A nanobody against an Actinomycetes (d)CMP kinase: interface residues and predicted binding

The target is a (d)CMP kinase from Actinomycetes, an enzyme that transfers phosphate to CMP and dCMP; the sequence used here may be one domain of it. The binder is a nanobody, a single antibody domain that meets its target mainly through three loops, CDR1, CDR2 and CDR3. Every structure and every ranking below is computed, and no binding has been measured in the laboratory. Residues are numbered sequentially along each chain shown.

Target sequence: MIGRVLAAPPRLGAVRLVAIDGPSGAGKSTVAAQLAADLREQGVSTAVVPTDHFATWTDPVAWWPRLVEGVLDPLAANRPGGYKQMIWADGIPRPGDLITVGVPEVLIVEGVSAGRRSVQHRISLLVWAECADPGTRLARSVARDGEASRAELSRWQAFETGWFAVDGTRERADVRVRS

Starting binder sequence: QVQLQESGGGLVMTGGSLRLSCAVSGRTTDAYSYAWFRQAPGKEREFVSGMDIFYGLLYSADSVKDRFTISRDKTKNTVYLQMNSLKPEDTAVYYCAASTAPGVRLEAFEKAKAYWGQGTQVTVSS

Backbone model:
């Protein structure tokens, strides 16, 4: 994967944007962490921005302008990015800490809709993370977030199925990684 | 064991600058995050600024936005807090901390195994 990342031309100004997309519980964050570690071992400066920093239950993909304005546009102009992370306090989403993103050689954006068609022209490499069994994906998500979240996570997975069918994300991927 | 030792505190005038240093020794390869916290008399300890080494992201509390910058020199194994445009409200004991658990949130330093320095006093006079 590193070889493909470094062989691809930068399309976010001088930054190579790697989008790691796929359904919840498919191991996107693990793939992102491993790729970042491997790139850094090669001396390649790398930042990881999870879409979970922006997403809320009531705004599953409409938050995208905050990522564009806070991260993609600044980095495309060779300027550091900045945004407030969304956090949950007592079950209520609230703006959290200010996060600064330096100008890296590689930016990894990981999460549902990271590889959306509207951003495809800025992506150097689109990675699709998948798990064949929806039941396994839900079990992984519940184990991570707790049993109390099961109903919300199930509704979220139904949303994802519709989103990926419309966006065609899997079909456009350059690389597929199975867990 | 990770050991942390802060230095660089002192007395400074309003509008002035200080740079705090945190010397990190011991088994530092297990650290996932570094952060600065502060505690003023009669107040709870609060987050100031942090860095997530895993994701390569920097974090700041709103109260120090655009004034304080965290950085790290890997060759000196030292974490810095550059404090500019200091205000009397910044008067506190400043603590350096390291977390050994993966995480990008302030809670990682409260719930995971974390190492703390002894603190360094910063006093901002009017």
């Amino acid at each position: 994967m590193i070889g493909r990342v470094l062989a691809a031309p930068p399309r976010l100004g001088a930054v190579r944007l790697v989008a790691i997309d796929g359904p919840s519980g498919a191991g996107k964050s693990t793939v992102a962490a491993q790729l970042a570690a491997d790139l850094r071992e090669q001396g390649v400066s790398t930042a990881v921005v999870p879409t979970d920093h922006f997403a809320t239950w009531t705004d599953p993909v409409a938050w995208w302008p905050r990522l564009v304005e806070g991260v993609l546009d600044p980095l495309a102009a060779n300027r550091p990015g900045g945004y407030k992370q969304m956090i949950w306090a007592d079950g209520i989403p609230r703006p959290g800490d200010l996060i600064t993103v330096g100008v890296p050689e590689v930016l990894i954006v990981e999460g549902v809709s990271a590889g959306r068609r509207s951003v495809q022209h800025r992506i150097s490499l689109l990675v699709w993370a998948e798990c064949a069994d929806p039941g396994t994906r839900l079990a992984r998500s519940v184990a991570r977030d707790g049993e109390a979240s099961r109903a919300e996570l199930s509704r979220w997975q139904a949303f994802e199925t519709g989103w990926f069918a419309v966006d065609g994300t899997r079909e456009r991927a350059d690389v597929r990684v199975r867990s | 064991q990770v050991q942390l030792q802060e230095s660089g505190g002192g007395l400074v005038m309003t509008g002035g600058s200080l740079r705090l240093s945190c010397a990190v020794s011991g088994r530092t390869t297990d650290a996932y995050s570094y952060a600065w916290f502060r505690q003023a008399p009669g107040k709870e300890r609060e987050f100031v600024s942090g860095m997530d080494i895993f994701y390569g992201l920097l974090y700041s509390a709103d109260s120090v936005k655009d004034r304080f910058t965290i950085s790290r020199d890997k060759t000196k194994n030292t974490v810095y807090l550059q404090m500019n445009s200091l205000k009397p409200e910044d008067t506190a004991v400043y603590y350096c901390a390291a977390s050994t658990a993966p995480g990008v949130r302030l809670e990682a330093f409260e719930k995971a195994k974390a190492y703390w320095g002894q603190g360094t006093q910063v006093t901002v006079s009017s």

In its predicted pose, the starting design lays CDR2 and the framework just after it along the target's strands. Backbone hydrogen bonds pair binder Y55 with target V48, L58 with T100, and S60 with L98. Between these pairings, binder side chains meet a largely greasy surface: L57 rests on target I99 and V101, Y59 on I99, and Y55 on V48 and P50. F54 lies against A33 in a target helix, and its backbone hydrogen-bonds to R40. The framework adds F47 against target D97, K65 against L98, and a salt bridge from D62 to K84. From CDR3, R105 lies against I87. This design is the first incumbent, the version each new mutation must beat.

The first step combines L57I+L58S in CDR2, and the result ranks far worse than the incumbent. Before the change, L57 covers target I99 and V101 while L58 pairs through its backbone with T100. Afterwards the binder is no longer placed with confidence, so no new contacts can be read. Isoleucine is as greasy as leucine but branches differently, so shape may matter at 57, though L58S could equally be to blame. The incumbent stays.

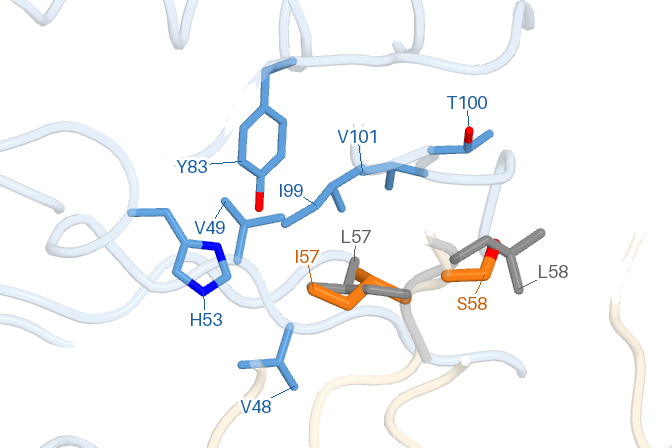
L57I+L58S near target residues V49, I99, T100 and V101, with the old side chains gray, the new ones orange and the target's residues blue. Each close-up shows one of several predicted models, with close polar atoms joined by dashes; only those that persist from model to model count as bonds in the text.

Next comes Y55K+Y59A, also in CDR2. It ranks far worse, and the starting design remains the incumbent. Y55 had rested on target V48 and P50, and Y59 on I99; neither contact survives in a pose that can be trusted. A plausible reading is that a charged lysine suits the greasy V48 and P50 poorly and that alanine is too small to cover I99, but the pair cannot be separated.

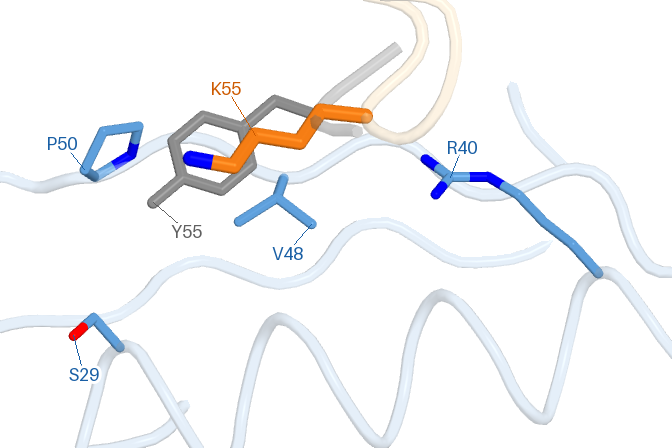
Y55K laid onto the earlier design's pose, near target residues R40, V48 and P50.

L57K+Y59F follows, and again the design ranks far worse and is set aside. The lysine puts a positive charge where L57 had covered target I99 and V101, which probably costs more than it returns. Y59F keeps the aromatic ring and removes only the hydroxyl, but with the pose lost, its own effect stays hidden.

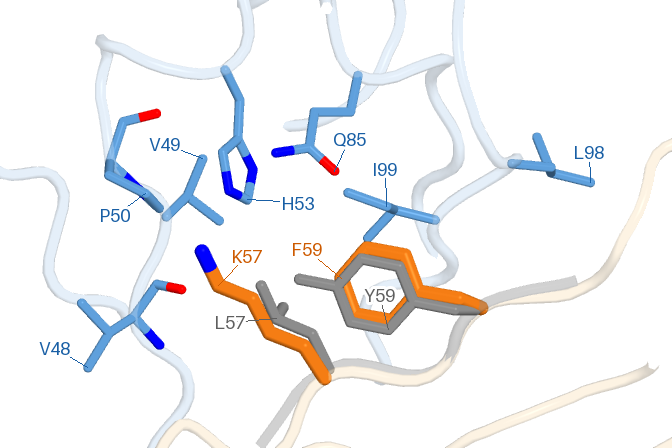
L57K+Y59F laid onto the earlier design's pose, near target residues V49, H53, L98 and I99.

The fourth step changes three positions at once, Y55V+L57H+R105V, and ranks far worse than the unchanged incumbent. It touches the contacts with target V48 and P50, with I99 and V101, and with I87, and the prediction gives no reliable replacement for any of them. Histidine is more polar than leucine, a likely handicap against I99 and V101. No single mutation can be given the blame.

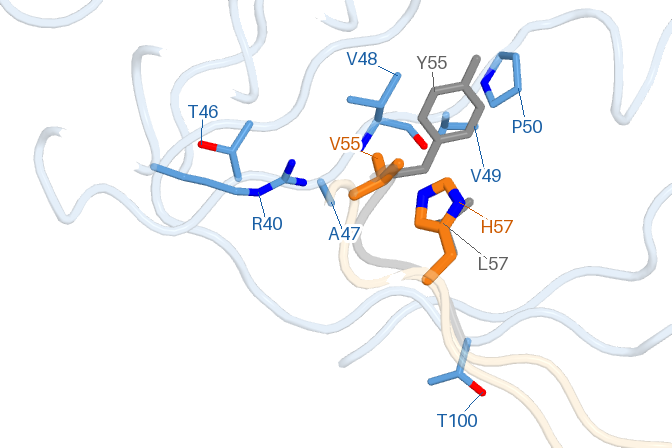
Y55V+L57H laid onto the earlier design's pose, near target residues R40, V48, P50 and T100.

I53L+L57P is tried next and ranks far worse, so the incumbent holds. I53 makes only slight contact with target R40, whereas L57 sits on I99 and V101. Proline cannot offer a backbone NH and restricts the chain, so it may disturb a loop that relies on backbone pairing on either side. That is an inference, since the two mutations were made together and the modelled pose is uncertain.

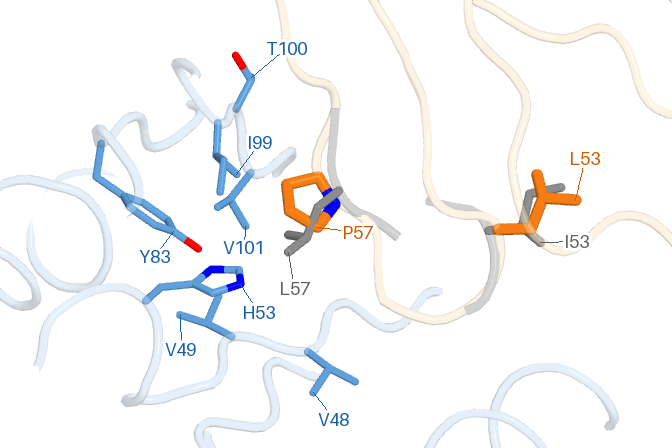
I53L+L57P laid onto the earlier design's pose, near target residues V48, V49, I99 and V101.

The sixth step is a single mutation, L57F, which makes it easier to interpret. It ranks far worse, and the incumbent is kept. Phenylalanine is greasy, so polarity cannot be the objection; its larger, flat ring probably does not fit where leucine covers target I99 and V101. The binder's placement becomes unreliable, so the clash or gap responsible cannot be seen.

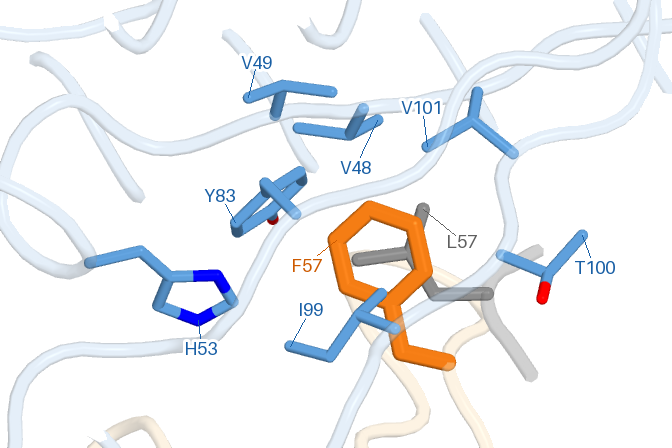
L57F near target residues V49, H53, I99 and V101.

Y55D+R105L pairs a CDR2 mutation with one in CDR3. The outcome is far worse, and the starting design stays in place. At 55, a negative charge replaces an aromatic ring that had lain on target V48 and P50, a poor exchange on a greasy patch. At 105, leucine could in principle still cover I87, but without a dependable pose neither effect can be isolated.

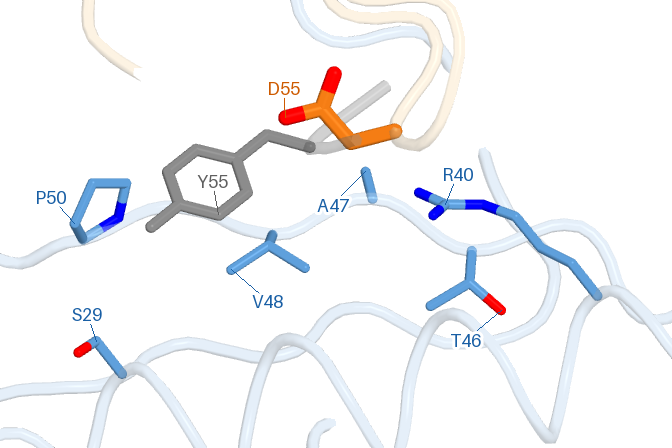
Y55D laid onto the earlier design's pose, near target residues R40, V48 and P50.

The eighth step is Y55T+A101K+E110N, and it ranks better than the incumbent, which it replaces. T55 keeps the backbone pairing with target V48 and still touches that residue's side chain, while the contact with P50 disappears. K101 and N110, both in CDR3, have no steady target contact, and neither did the residues they replace. Threonine is compact and evidently compatible with this spot, but the contacts do not show why the design improves, and the credit must be shared among three mutations.

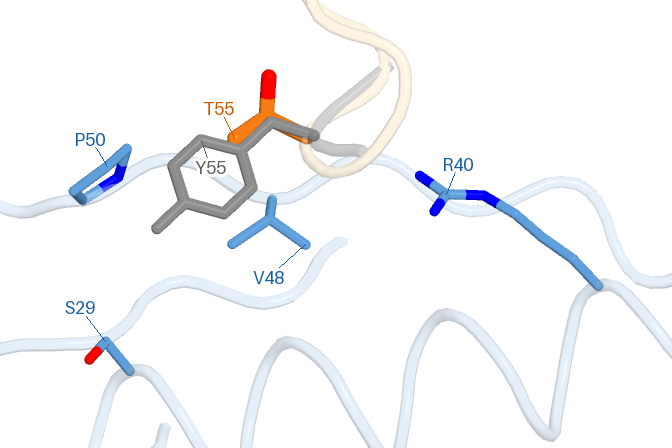
Y55T near target residues S29, R40, V48 and P50.

From this new incumbent, L58D+Y59I is tested and ranks far worse, so it is dropped. Here the pose can be read, and the contacts look healthy: D58 keeps the backbone pairing with target T100, I59 touches D97 and I99, and the unchanged L57 gains V49. The contacts therefore do not explain the loss. One possibility is that a charged side chain at 58 is costly in itself, which a contact list would not reveal.

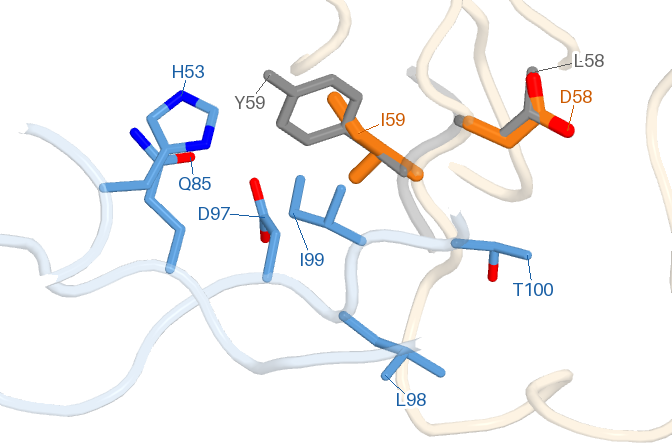
L58D+Y59I near target residues H53, D97, I99 and T100.

F54V+E107S comes next. It ranks better and becomes the incumbent. In the previous design, F54 offers target R40 a backbone hydrogen bond; V54 keeps that bond and also rests on A33. In CDR3, E107 had no steady contact, while S107 hydrogen-bonds to target D97. Replacing an acid with a neutral hydroxyl beside an acidic residue is sensible chemistry, and it may contribute to the gain, as may the smaller side chain at 54.

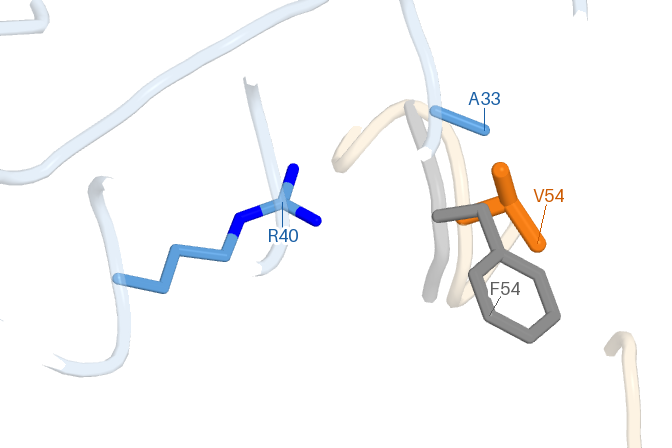
F54V near target residues A33 and R40.

T28D+V54F then returns phenylalanine to position 54 and adds an acid in CDR1. It ranks worse, though not drastically so, and the incumbent is retained. F54 now only grazes target R40 and V48, losing both the A33 contact and the backbone bond to R40. Position 28 has no steady contact before or after. The lost contacts suggest that the bulkier ring sits less well here, although T28D may also play a part.

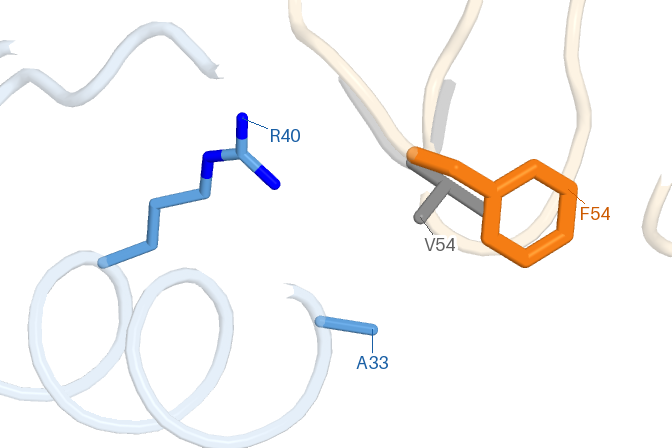
V54F near target residues A33 and R40.

L57G+Y59S strips two CDR2 side chains down to very little, and the design ranks far worse. The incumbent is unchanged. L57 had covered target I99 and V101, and Y59 had touched D97 and I99. Glycine has no side chain to cover anything and serine is small and polar, so the loss of greasy contact is a likely cause, though the uncertain pose prevents a direct check.

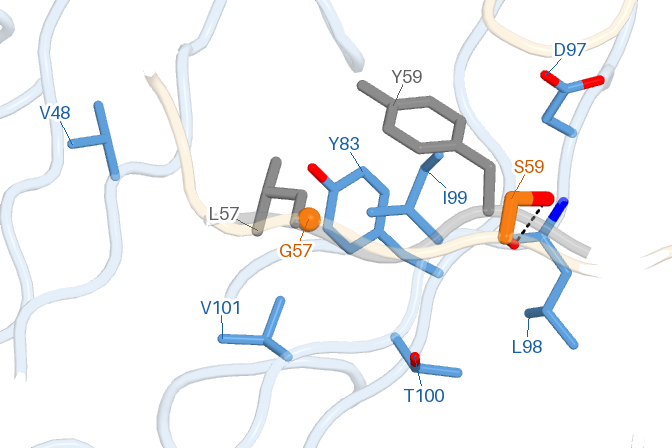
L57G+Y59S near target residues V48, D97, I99 and V101.

L106P, a lone mutation in CDR3, ranks better and is carried forward as the incumbent. Neither leucine nor proline at 106 has a steady target contact, so the interface does not explain the gain. Proline limits the shapes a loop can take, and it may help hold CDR3 in a suitable form; that remains a guess. Because nothing else changed, the predicted improvement does belong to this mutation.

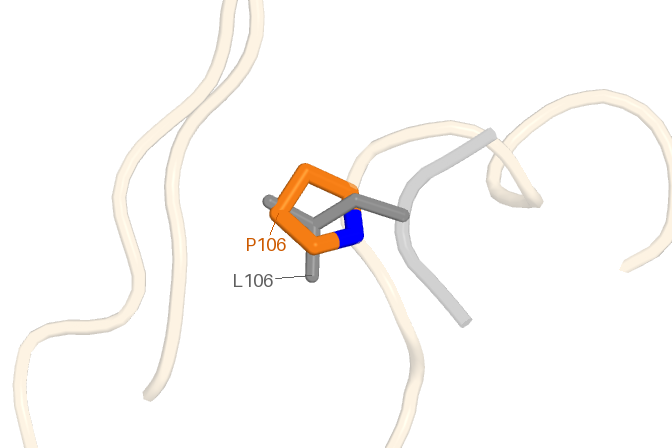
L106P in CDR3, with no target residue close enough to be drawn.

L57W+L58P+S107T is tried on that design and ranks far worse, leaving the incumbent in place. Tryptophan is much larger than the leucine that covers target I99 and V101, and proline at 58 cannot supply a backbone NH next to T100. Threonine at 107 keeps a hydroxyl that could still meet D97, but with the pose unclear, its effect is masked by the other two.

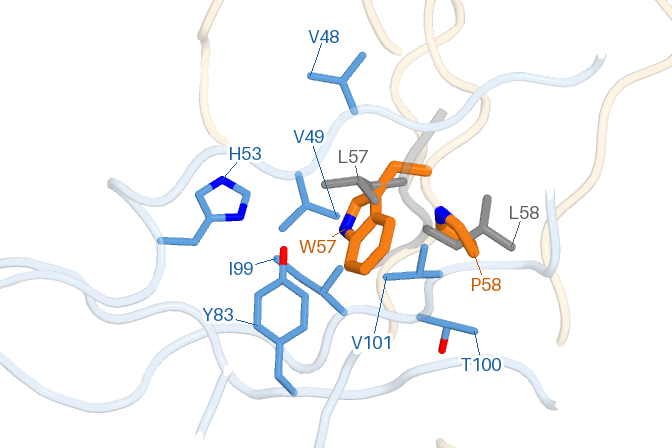
L57W+L58P laid onto the earlier design's pose, near target residues V49, I99, T100 and V101.

In T55G+L57M+L58F, all three mutations fall in CDR2. The design ranks far worse and is discarded, even though much of the interface is still modelled. G55 keeps its backbone pairing with target V48 but loses the side-chain contact there and the backbone bond to R40. M57 still covers I99 and V101 and adds H53, and F58 still pairs with T100. The losses at 55 may matter, but they seem modest beside so large a drop.

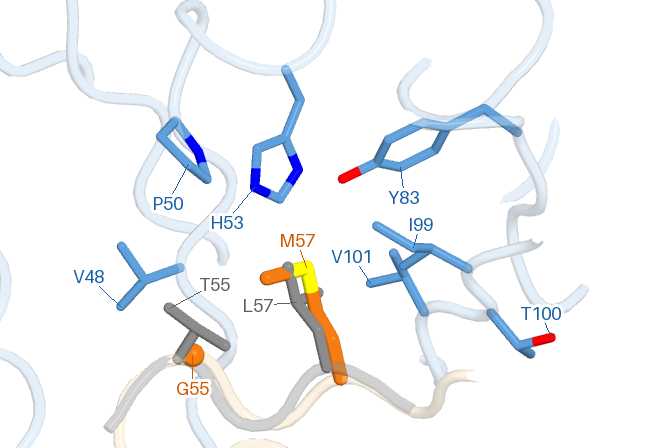
T55G+L57M near target residues V48, H53, I99 and V101.

L57S+L58R+S107G also ranks far worse, and the incumbent stands. Serine is small and polar where leucine had covered target I99 and V101, arginine brings charge to 58, and glycine removes the hydroxyl that had bonded to D97. Each change could plausibly hurt, and no trustworthy pose remains to weigh them.

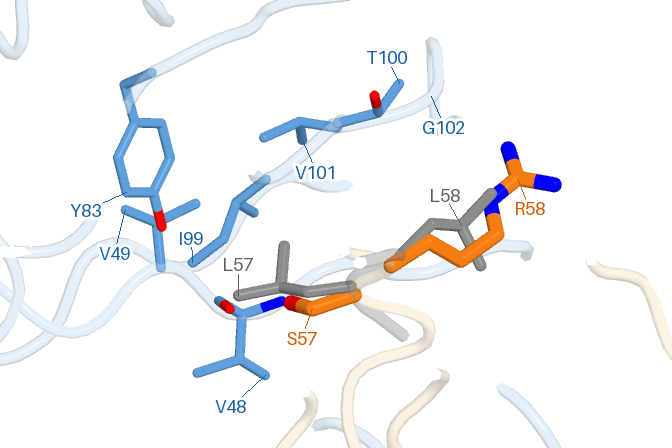
L57S+L58R laid onto the earlier design's pose, near target residues V49, I99, T100 and V101.

S107E+N110E puts acids back at two CDR3 positions, and the result ranks worse than the incumbent, which is kept. E107 loses the hydrogen bond to target D97, and the neighboring R105 lets go of I87. Repulsion between like charges at 107 and D97 is a reasonable explanation. Position 110 has no steady contact either way, so any part it plays is unclear.

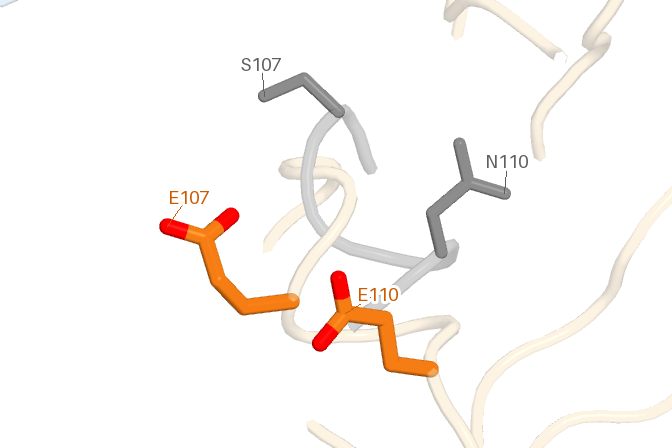
S107E+N110E, with the old binder laid onto the new pose and no target residue close enough to be drawn.

S107Y tests position 107 alone. It ranks far worse, and the incumbent is retained. Y107 still touches target D97, but the hydrogen bond made by S107 is gone, and R105 again loses I87. Tyrosine also carries a hydroxyl, so its much greater bulk is the likelier problem.

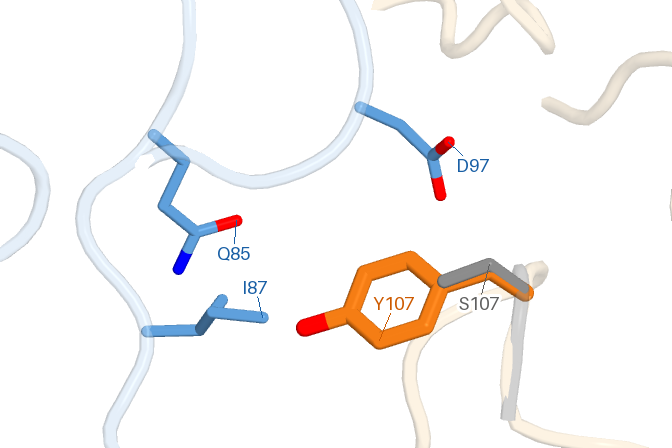
S107Y near target residues Q85, I87 and D97.

That leaves the design with Y55T, A101K, E110N, F54V, E107S and L106P as the overall best, and it ranks far better than the starting one. Its predicted interface is confident. Binder R105 now forms a salt bridge with target D97 as well as covering I87, and S107 hydrogen-bonds to the same aspartate.

Final binder sequence: QVQLQESGGGLVMTGGSLRLSCAVSGRTTDAYSYAWFRQAPGKEREFVSGMDIVTGLLYSADSVKDRFTISRDKTKNTVYLQMNSLKPEDTAVYYCAASTKPGVRPSAFNKAKAYWGQGTQVTVSS

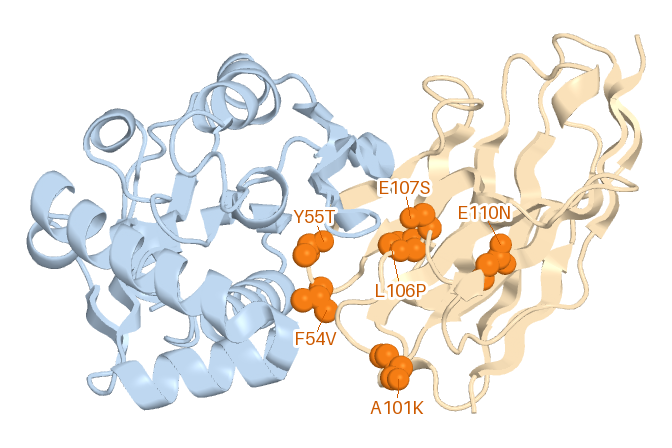
The whole final complex, with the target pale blue, the binder pale orange and the side chains that differ from the start shown as orange spheres.

What this target wants from a binder, as far as the predictions show, is a CDR2 that pairs its backbone with the strand residues V48 and T100, followed by S60 pairing with L98. Position 57 is the most demanding. It favors leucine over I99 and V101, and every replacement tried there, whether greasy, polar, charged, larger or smaller, falls in a design that ranks far worse. Only phenylalanine was tested alone, so the case against the others is weaker. Leucine at 58 and tyrosine at 59 are also best kept, although their replacements were always tested in company.

At 54, the predictions favor compact valine beside A33 over phenylalanine, a preference seen in both directions but never in isolation. At 55, threonine is the choice that advanced; lysine, valine, aspartate and glycine all appear in losing combinations. Near D97, a small hydroxyl side chain at 107 and a positive charge at 105 look favorable, while bulk at 107 is predicted to be harmful and an acid there is probably unwelcome. Proline at 106 helps for reasons the contacts do not reveal. D62 against K84 and K65 against L98 persist in the final design, but neither was ever varied, so keeping them is prudent rather than proven.